The binder covered a mostly helical face of a predicted transcriptional regulator from Brachybacterium, a surface where exposed nonpolar side chains lay among small polar residues and several arginines. The binder itself was a 66-residue miniprotein of three helices. All the structures and binding changes described here came from a computational model, and none was observed experimentally.

Target sequence: MHIPLDPSAPEPLYEQIRARLAEAILRGDLGAGQELPSLRGLARDLRVSVITTTRAYNELVADGLVDAVRGKGVFVRAQEPGQVRSRALDRIDTALAEAARTARTAGIGAEELRDRLAHALEEEDR

Starting binder sequence: MSKEQREYVDELLERFYDKHYDEMDEIIEQADSFSAAYAAYIKYILKYDRDELDDEEIEELEEAVA

Structure prediction before any mutation:
Amino acid sequence: MHIPLDPSAPEPLYEQIRARLAEAILRGDLGAGQELPSLRGLARDLRVSVITTTRAYNELVADGLVDAVRGKGVFVRAQEPGQVRSRALDRIDTALAEAARTARTAGIGAEELRDRLAHALEEEDR
Amino acid sequence: MSKEQREYVDELLERFYDKHYDEMDEIIEQADSFSAAYAAYIKYILKYDRDELDDEEIEELEEAVA
Repeated sequence: MHIPLDPSAPEPLYEQIRARLAEAILRGDLGAGQELPSLRGLARDLRVSVITTTRAYNELVADGLVDAVRGKGVFVRAQEPGQVRSRALDRIDTALAEAARTARTAGIGAEELRDRLAHALEEEDR
Repeated sequence: MSKEQREYVDELLERFYDKHYDEMDEIIEQADSFSAAYAAYIKYILKYDRDELDDEEIEELEEAVA
């Protein structure tokens, strides 16, 4: 499994791992019932300690995104529609706030922002 | 335990991970849960590396396994 990590970023490595796996789960790239890599396998692949991968998986359990089944492994949980939507909306709101801040600084108006959003939606449908 | 406290404990565990590489692997293999693995790591460090910790660090680790 390939997760791009940036040791110089302000986020700890475990949070970078958690966020990327959470995104993949919520996007559906990791489906319900799918088994995640072992703690040691992931640590080896990402060149991080087992403490780091253990923390990342523990946070995914706490987030309600995976189940750790003793003796079997760690598996993606089926997500309740309301939780998936809420998390997606939080991420969308964050991105929109950043875009609005950037637009204000540059003098870009709301109509142009809406046009750019419409274009982005068309690119995703391709 | 708060997210800040967990991160503090994680940094302390990372300080000793390379020193105890083989033992840390065995602890994970034998643990029943991620929380049990953390508790076992903390107890191991409190047992074998106590003299490398200051009073605040010892107190935080002992609180984490209480």

In the starting model, the binder's first helix ran past target Tyr14, Ile51 and Arg55, its second helix and the following loop reached Arg40 and Arg70, and its third lay against the stretch around Thr54. Each round made one or more replacements in the parent sequence, meaning the best design up to that point.

In round 1, when E14R was made, the binder was predicted to bind the target worse. Its Glu14, in the first helix, had hydrogen-bonded to target Ser49 and Thr52 while resting against Ile51. Arginine cannot accept hydrogen bonds from those hydroxyls as a carboxylate does, which may have mattered in this background, but the variant could not be placed reliably.

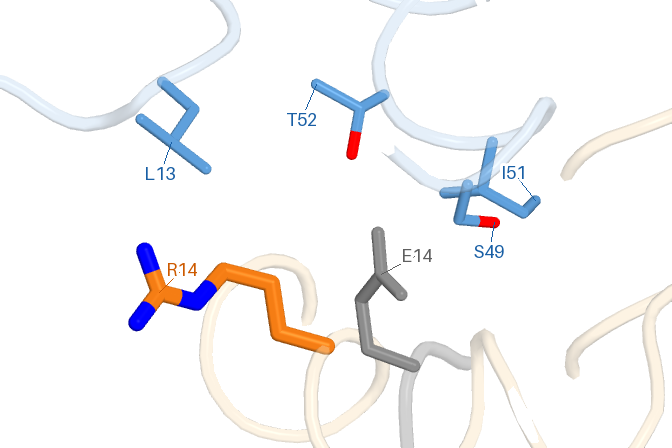
E14R beside target Leu13, Ser49, Ile51 and Thr52, with the old side chain in gray, the new one in orange and target residues in blue. Throughout, dashed lines are the polar contacts of just the one model drawn; a bond that most other predictions lack is treated as absent in the text.

Engineered into the parent sequence in round 2, E7R+L13F+E29G+Y41W loosened predicted binding. Binder Glu7 had hydrogen-bonded to target Tyr14, and Glu29 had paired with Arg40. Binder Leu13 had grazed target Ile51, and Tyr41 had leaned on it. The set removed acids facing an arginine-rich surface and added bulk near Ile51, but no trustworthy complex emerged and no single replacement could be blamed.

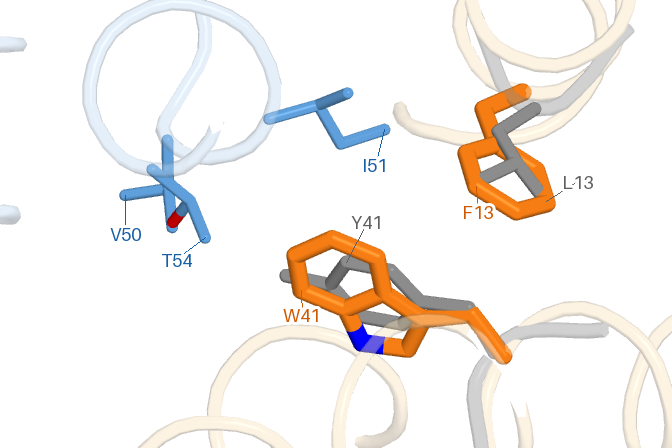
Y41W and L13F near target Val50, Ile51 and Thr54.

Here is what F34K did in round 3: it lowered predicted affinity. Phe34, in the binder's third helix, had sat in a pocket formed by target Leu39, Thr54, Tyr57, Asn58, Val61 and Ala68. The lysine variant found no convincing orientation, probably because a charged, flexible chain is a poor substitute for a ring in such largely nonpolar surroundings.

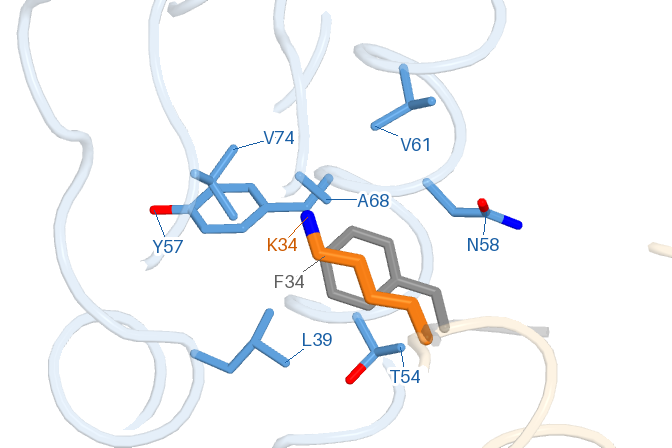
F34K, laid onto the parent's pose, among target Leu39, Thr54, Tyr57, Asn58, Val61, Ala68 and Val74.

With L13W made in round 4, the binder was expected to bind worse. Leu13, in its first helix, had only brushed target Ile51. An indole may have been too large for that space, though the variant's placement was too uncertain to show a clash.

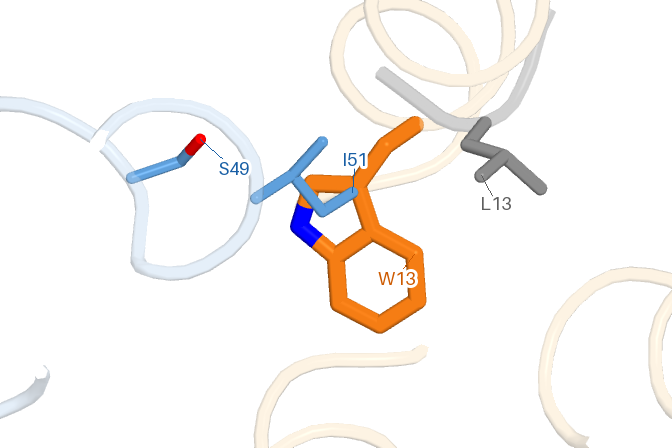
L13W, laid onto the parent's pose, near target Ser49 and Ile51.

Introduced in round 5, E7I left predicted binding about the same. Binder Glu7 had packed against and hydrogen-bonded to target Tyr14, whereas isoleucine lay against Pro12. Elsewhere, binder Ser35 gained a hydrogen bond to target Asn58, and Asp32 stopped packing against Arg70. The exchanges apparently balanced, and the parent was kept.

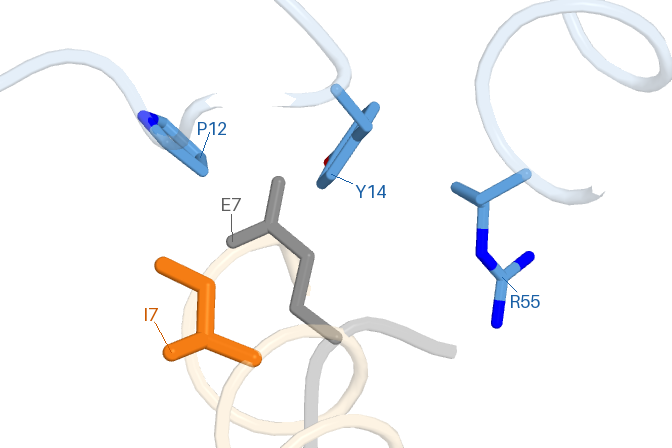
E7I with target Pro12, Tyr14 and Arg55.

Round 6 brought Y38F, and predicted affinity rose sharply. Tyr38, in the binder's third helix, had packed against target Thr54 and Arg55 and hydrogen-bonded to the Arg55 backbone. Phenylalanine kept the packing without that bond. A buried hydroxyl must give up its water, and this one perhaps cost more than it returned or held the ring in an awkward position. Binder Glu7 also picked up target Pro12 and lost its bond to Tyr14, while Ile28 and Asp32 eased off Val50 and Arg70. The Y38F variant became the parent sequence.

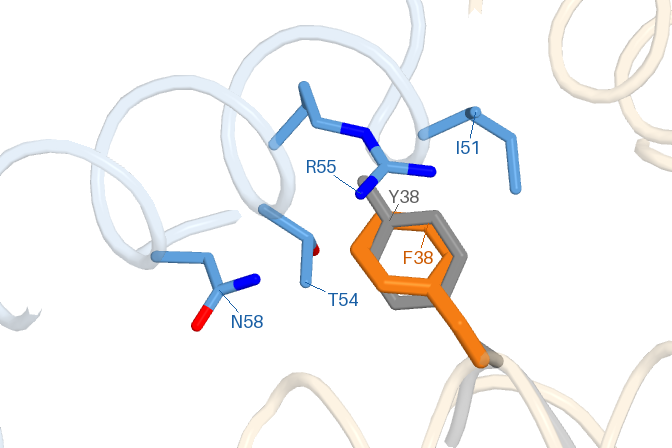
Y38F against target Ile51, Thr54, Arg55 and Asn58.

When E14P was made in round 7, the binder was predicted to bind far worse, and no dependable pose remained. Proline could not reproduce the bonds from binder Glu14 to target Ser49 and Thr52. Lacking a backbone NH, it probably disturbed the first helix as well.

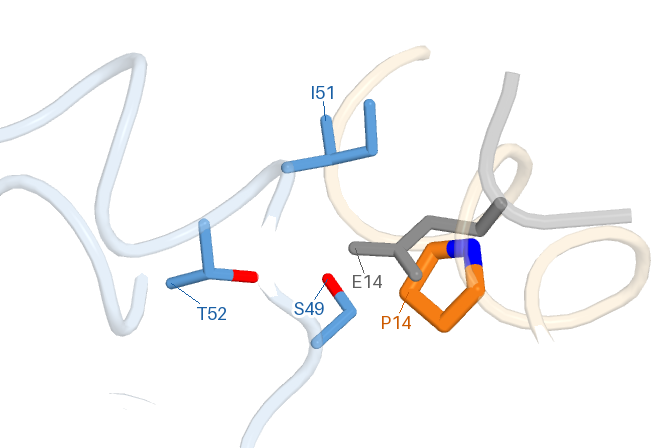
E14P near target Ser49, Ile51 and Thr52.

Engineered into the parent in round 8, E14F greatly loosened modelled binding. A ring might in principle have covered target Ile51, but it offered nothing to the Ser49 and Thr52 hydroxyls that the glutamate had engaged. The model could not settle on a complex.

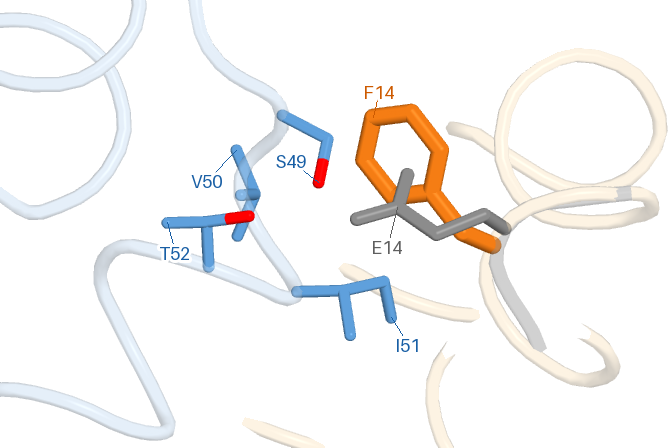
E14F, laid onto the parent's pose, near target Ser49, Val50, Ile51 and Thr52.

The effect of F34W in round 9 was to lower predicted affinity. Tryptophan stayed in the pocket, keeping target Thr54, Tyr57, Asn58, Ala68 and Val74 and exchanging Val61 for Leu39. Binder Glu7 and Ile28 even recovered their contacts with target Tyr14 and Val50. The contacts alone did not explain the decline, although the larger ring may have fitted less comfortably.

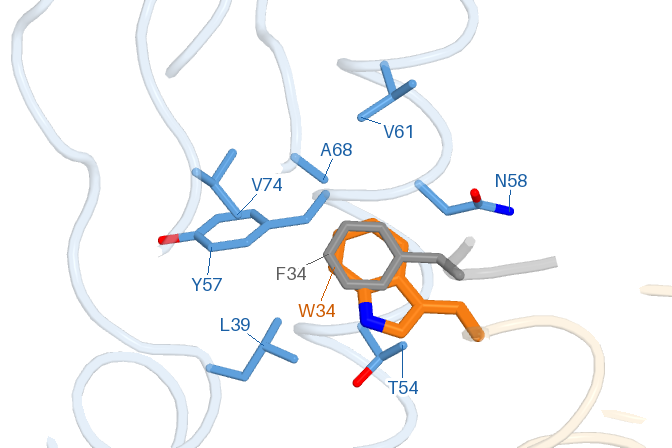
F34W among target Leu39, Thr54, Tyr57, Asn58, Val61, Ala68 and Val74.

With F38A made in round 10, the binder was expected to bind much worse. Alanine removed the ring that had covered target Thr54 and Arg55, presumably leaving a gap in the middle of the interface, and the binder no longer had a well-defined position.

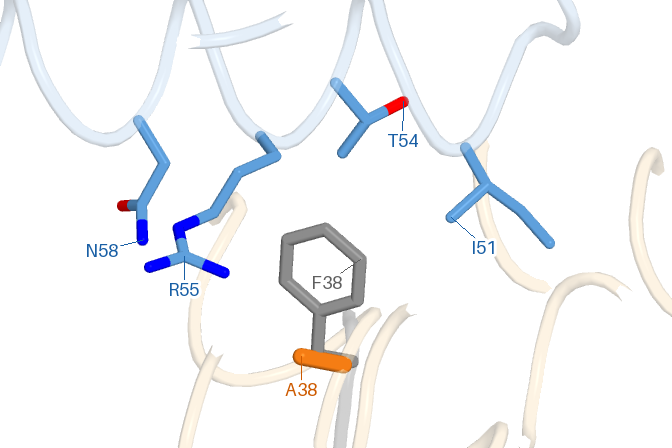
F38A opposite target Ile51, Thr54, Arg55 and Asn58.

Placed in the parent in round 11, E14K weakened predicted binding severely. As in round 1, a positive side chain displaced the carboxylate that had engaged target Ser49 and Thr52, and no reliable arrangement was found. Repulsion from this arginine-rich face may have contributed in this parent.

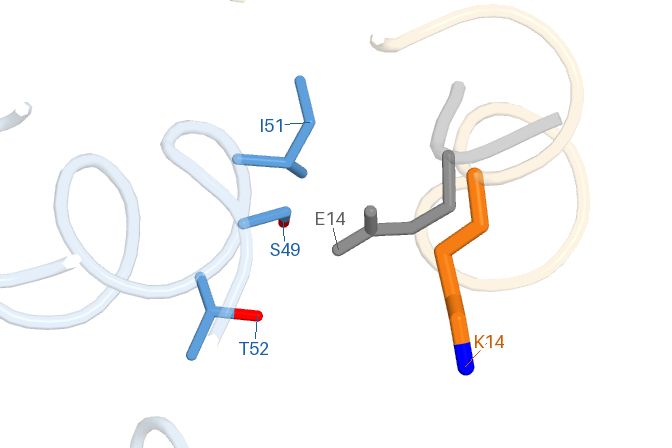
E14K, laid onto the parent's pose, near target Ser49, Ile51 and Thr52.

Here is what E7L did in round 12: it kept predicted affinity essentially unchanged. Binder Glu7 was by then resting on target Pro12, and leucine reached both Pro12 and Tyr14. Taken with E7I, this suggested a tolerant position where extra nonpolar contact bought little. The parent stayed as it was.

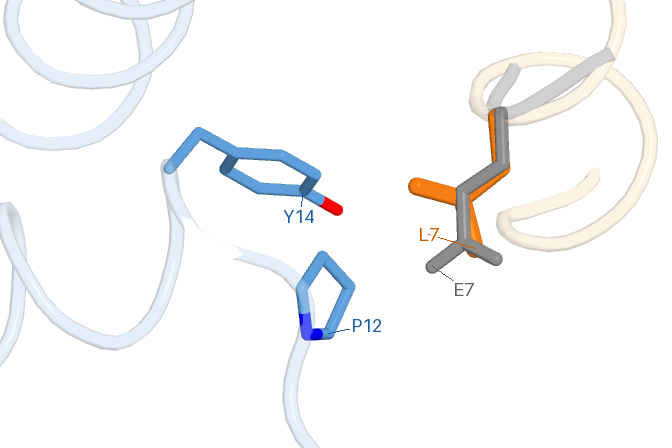
E7L beside target Pro12 and Tyr14.

When Y41L was made in round 13, the binder was predicted to bind better. Tyr41, in its third helix, had packed against target Ile51, which leucine only skimmed, and binder Glu7 regained its packing and hydrogen bond with target Tyr14. Less direct contact was not an obvious route to improvement, but the smaller side chain may have let the helices seat more easily. Y41L joined Y38F in the parent sequence.

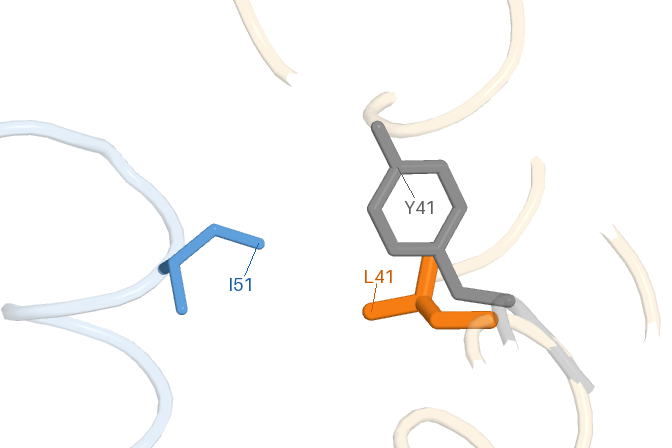
Y41L near target Ile51.

Engineered in together in round 14, Y17R+D22Y+I28T+F34E loosened predicted binding greatly and left no credible pose. Binder Tyr17 had covered target Val50 and Ile51, Ile28 had lightly touched the same patch, and Asp22 had made no lasting contact. A carboxylate in the pocket occupied by binder Phe34 was a likely culprit, given F34K, but the round did not separate the replacements.

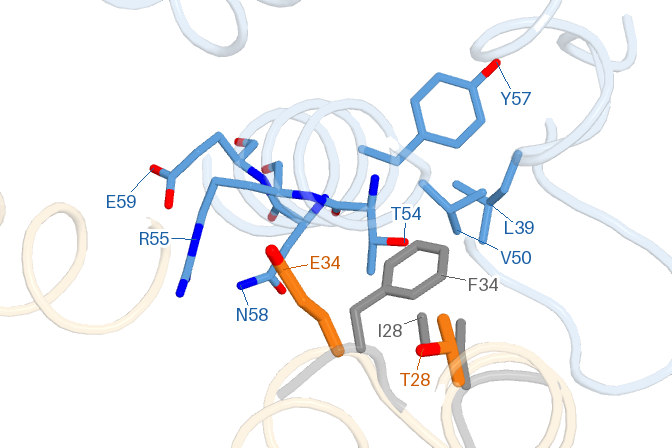
F34E and I28T, laid onto the parent's pose, with target Leu39, Val50, Thr54, Arg55, Tyr57, Asn58 and Glu59.

Round 15 introduced R6Y, and computed affinity fell steeply. Arg6, in the binder's first helix, had lain against target Arg55 despite their like charges and formed a salt bridge with Glu59. Tyrosine kept only the Arg55 packing, and binder Phe34 lost touch with target Val74. A rigid ring that made no replacement polar contact seemed poorly suited to this charged site.

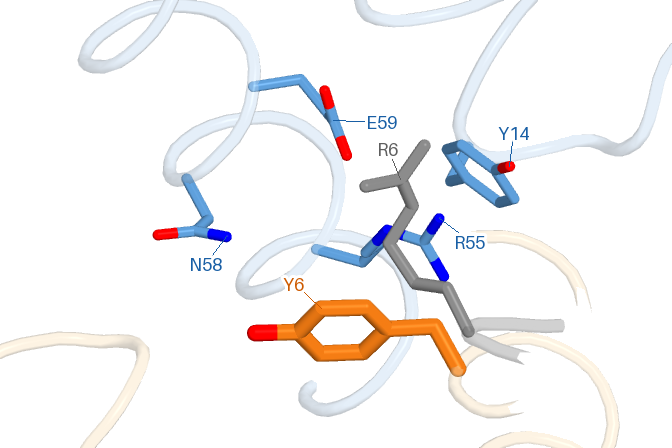
R6Y with target Tyr14, Arg55, Asn58 and Glu59.

With A31I made in round 16, the binder was expected to bind worse. Ala31, in the loop before its third helix, had grazed target Arg70, while isoleucine made no consistent contact. Binder Arg6 gained a hydrogen bond to target Tyr14 as Glu7 lost its hold there. The branched side chain may have strained the loop while offering the target nothing.

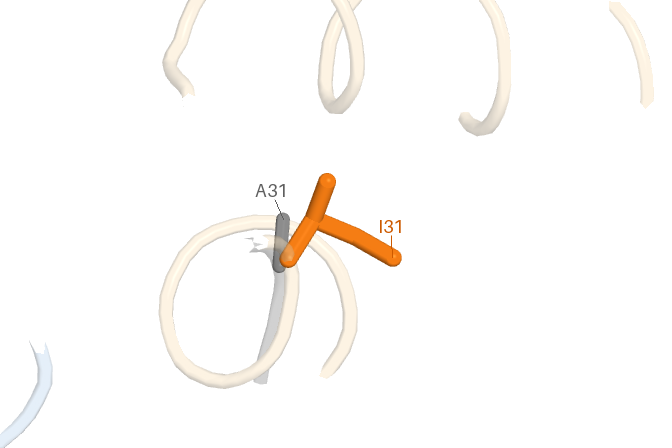
A31I, with no target residue close enough to be drawn.

Put into the parent in round 17, F38M loosened modelled binding. Binder Phe38 had been covering target Thr54, Arg55 and Asn58, and methionine retained only Thr54 and Arg55. Binder Ser35 gained a backbone hydrogen bond with target Asn58, but Glu7 let go of Tyr14. A flexible nonpolar chain appeared to fill the space better than alanine, though less well than the flat ring.

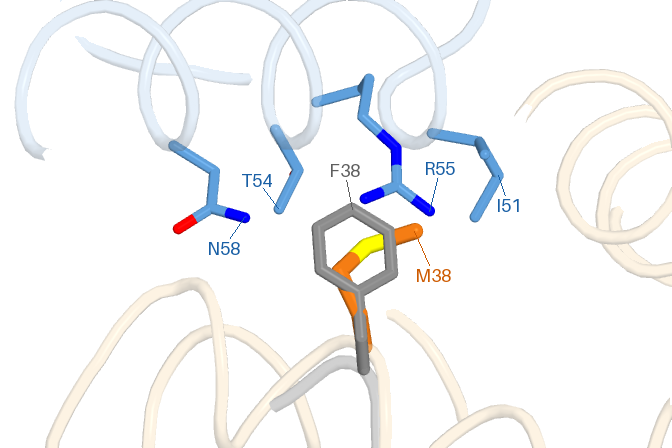
F38M against target Ile51, Thr54, Arg55 and Asn58.

Here is what R6Q+E14R+M24A+E29D did in round 18: it raised predicted affinity, and the variant became the parent sequence. Binder Gln6 still packed against target Arg55, now without the like-charge pairing, and took over the Tyr14 hydrogen bond from Glu7. It lost the salt bridge to target Glu59, but binder Lys3 supplied one. Binder Arg14 lay against target Ser49 and Ile51 without the glutamate's hydrogen bonds. In the second helix, Ala24 gave up methionine's slight touch on Ile51, while Asp29 paired with target Arg40 where Glu29 had lately only brushed Arg70. Binder Asp25 also packed against Arg40, and Ser35 hydrogen-bonded to Asn58.

No replacement could be credited alone. E14R had been unfavorable by itself in the starting design, so either the new surroundings accommodated it or its companions outweighed its cost. Either way, the Glu14 hydrogen bonds were not indispensable.

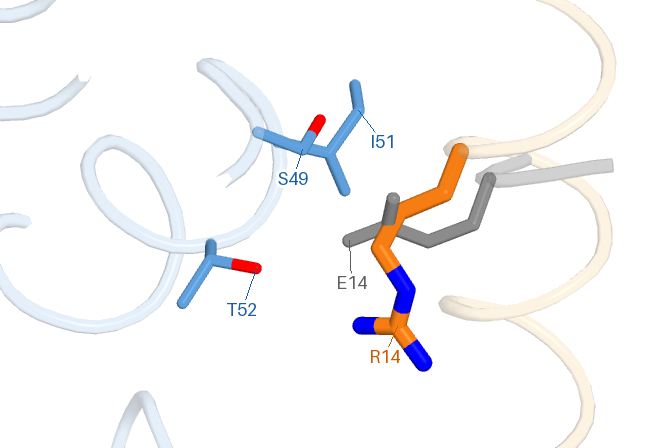
E14R beside target Ser49, Ile51 and Thr52.

When Q6E+R14L+Y17M+F38Y was made in round 19, the binder was predicted to bind far worse and could not be positioned with confidence. The set changed the binder's partner for target Tyr14, altered both its Arg14 and Tyr17 over target Ile51, and restored the hydroxyl at position 38. That reversal was suspect after round 6, but its share of the loss was unknown.

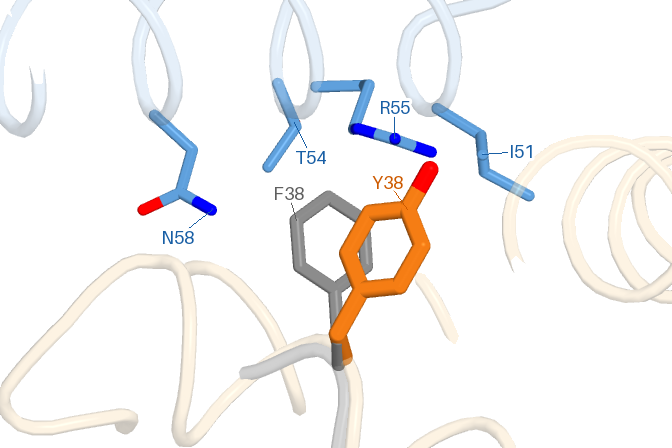
F38Y with target Ile51, Thr54, Arg55 and Asn58.

The best design overall was the one from round 18, carrying R6Q+E14R+M24A+E29D+Y38F+Y41L. It had a confidently modelled interface and was predicted to bind far better than the starting binder.

Final binder sequence: MSKEQQEYVDELLRRFYDKHYDEADEIIDQADSFSAAFAALIKYILKYDRDELDDEEIEELEEAVA

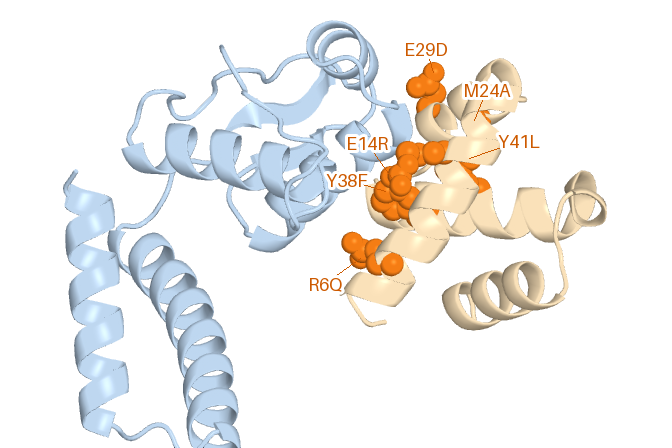
The whole final complex, with the target in pale blue, the binder in pale orange and side chains that differ from the start as orange spheres.

For this target, the predictions favored a nonpolar core built on two binder phenylalanines. Phe34 filled the pocket lined by target Leu39, Thr54, Tyr57, Asn58, Val61, Ala68 and Val74, where charge or a larger ring fared worse. Phe38 covered Thr54, Arg55 and Asn58, and was preferred to tyrosine, methionine and alanine. Around target Val50 and Ile51, the best design kept binder Tyr17, with leucine preferred to tryptophan at position 13 and to tyrosine at 41.

Around that core, the favored design matched the target's polar groups: binder Asp10 with Arg55, Asp25 and Asp29 with Arg40, Lys3 with Glu59, Gln6 with Tyr14 and Ser35 with Asn58, though none of these pairs was tested by a lone replacement of its binder residue. Binder position 7 accepted glutamate, isoleucine or leucine. Position 14 favored glutamate over every single replacement tried and carried arginine successfully only alongside other changes. The predictions argued against proline, phenylalanine or lysine there, against tyrosine at position 6, and against a bulky branched residue at loop position 31, whose backbone hydrogen-bonded to target Arg70 in the final model.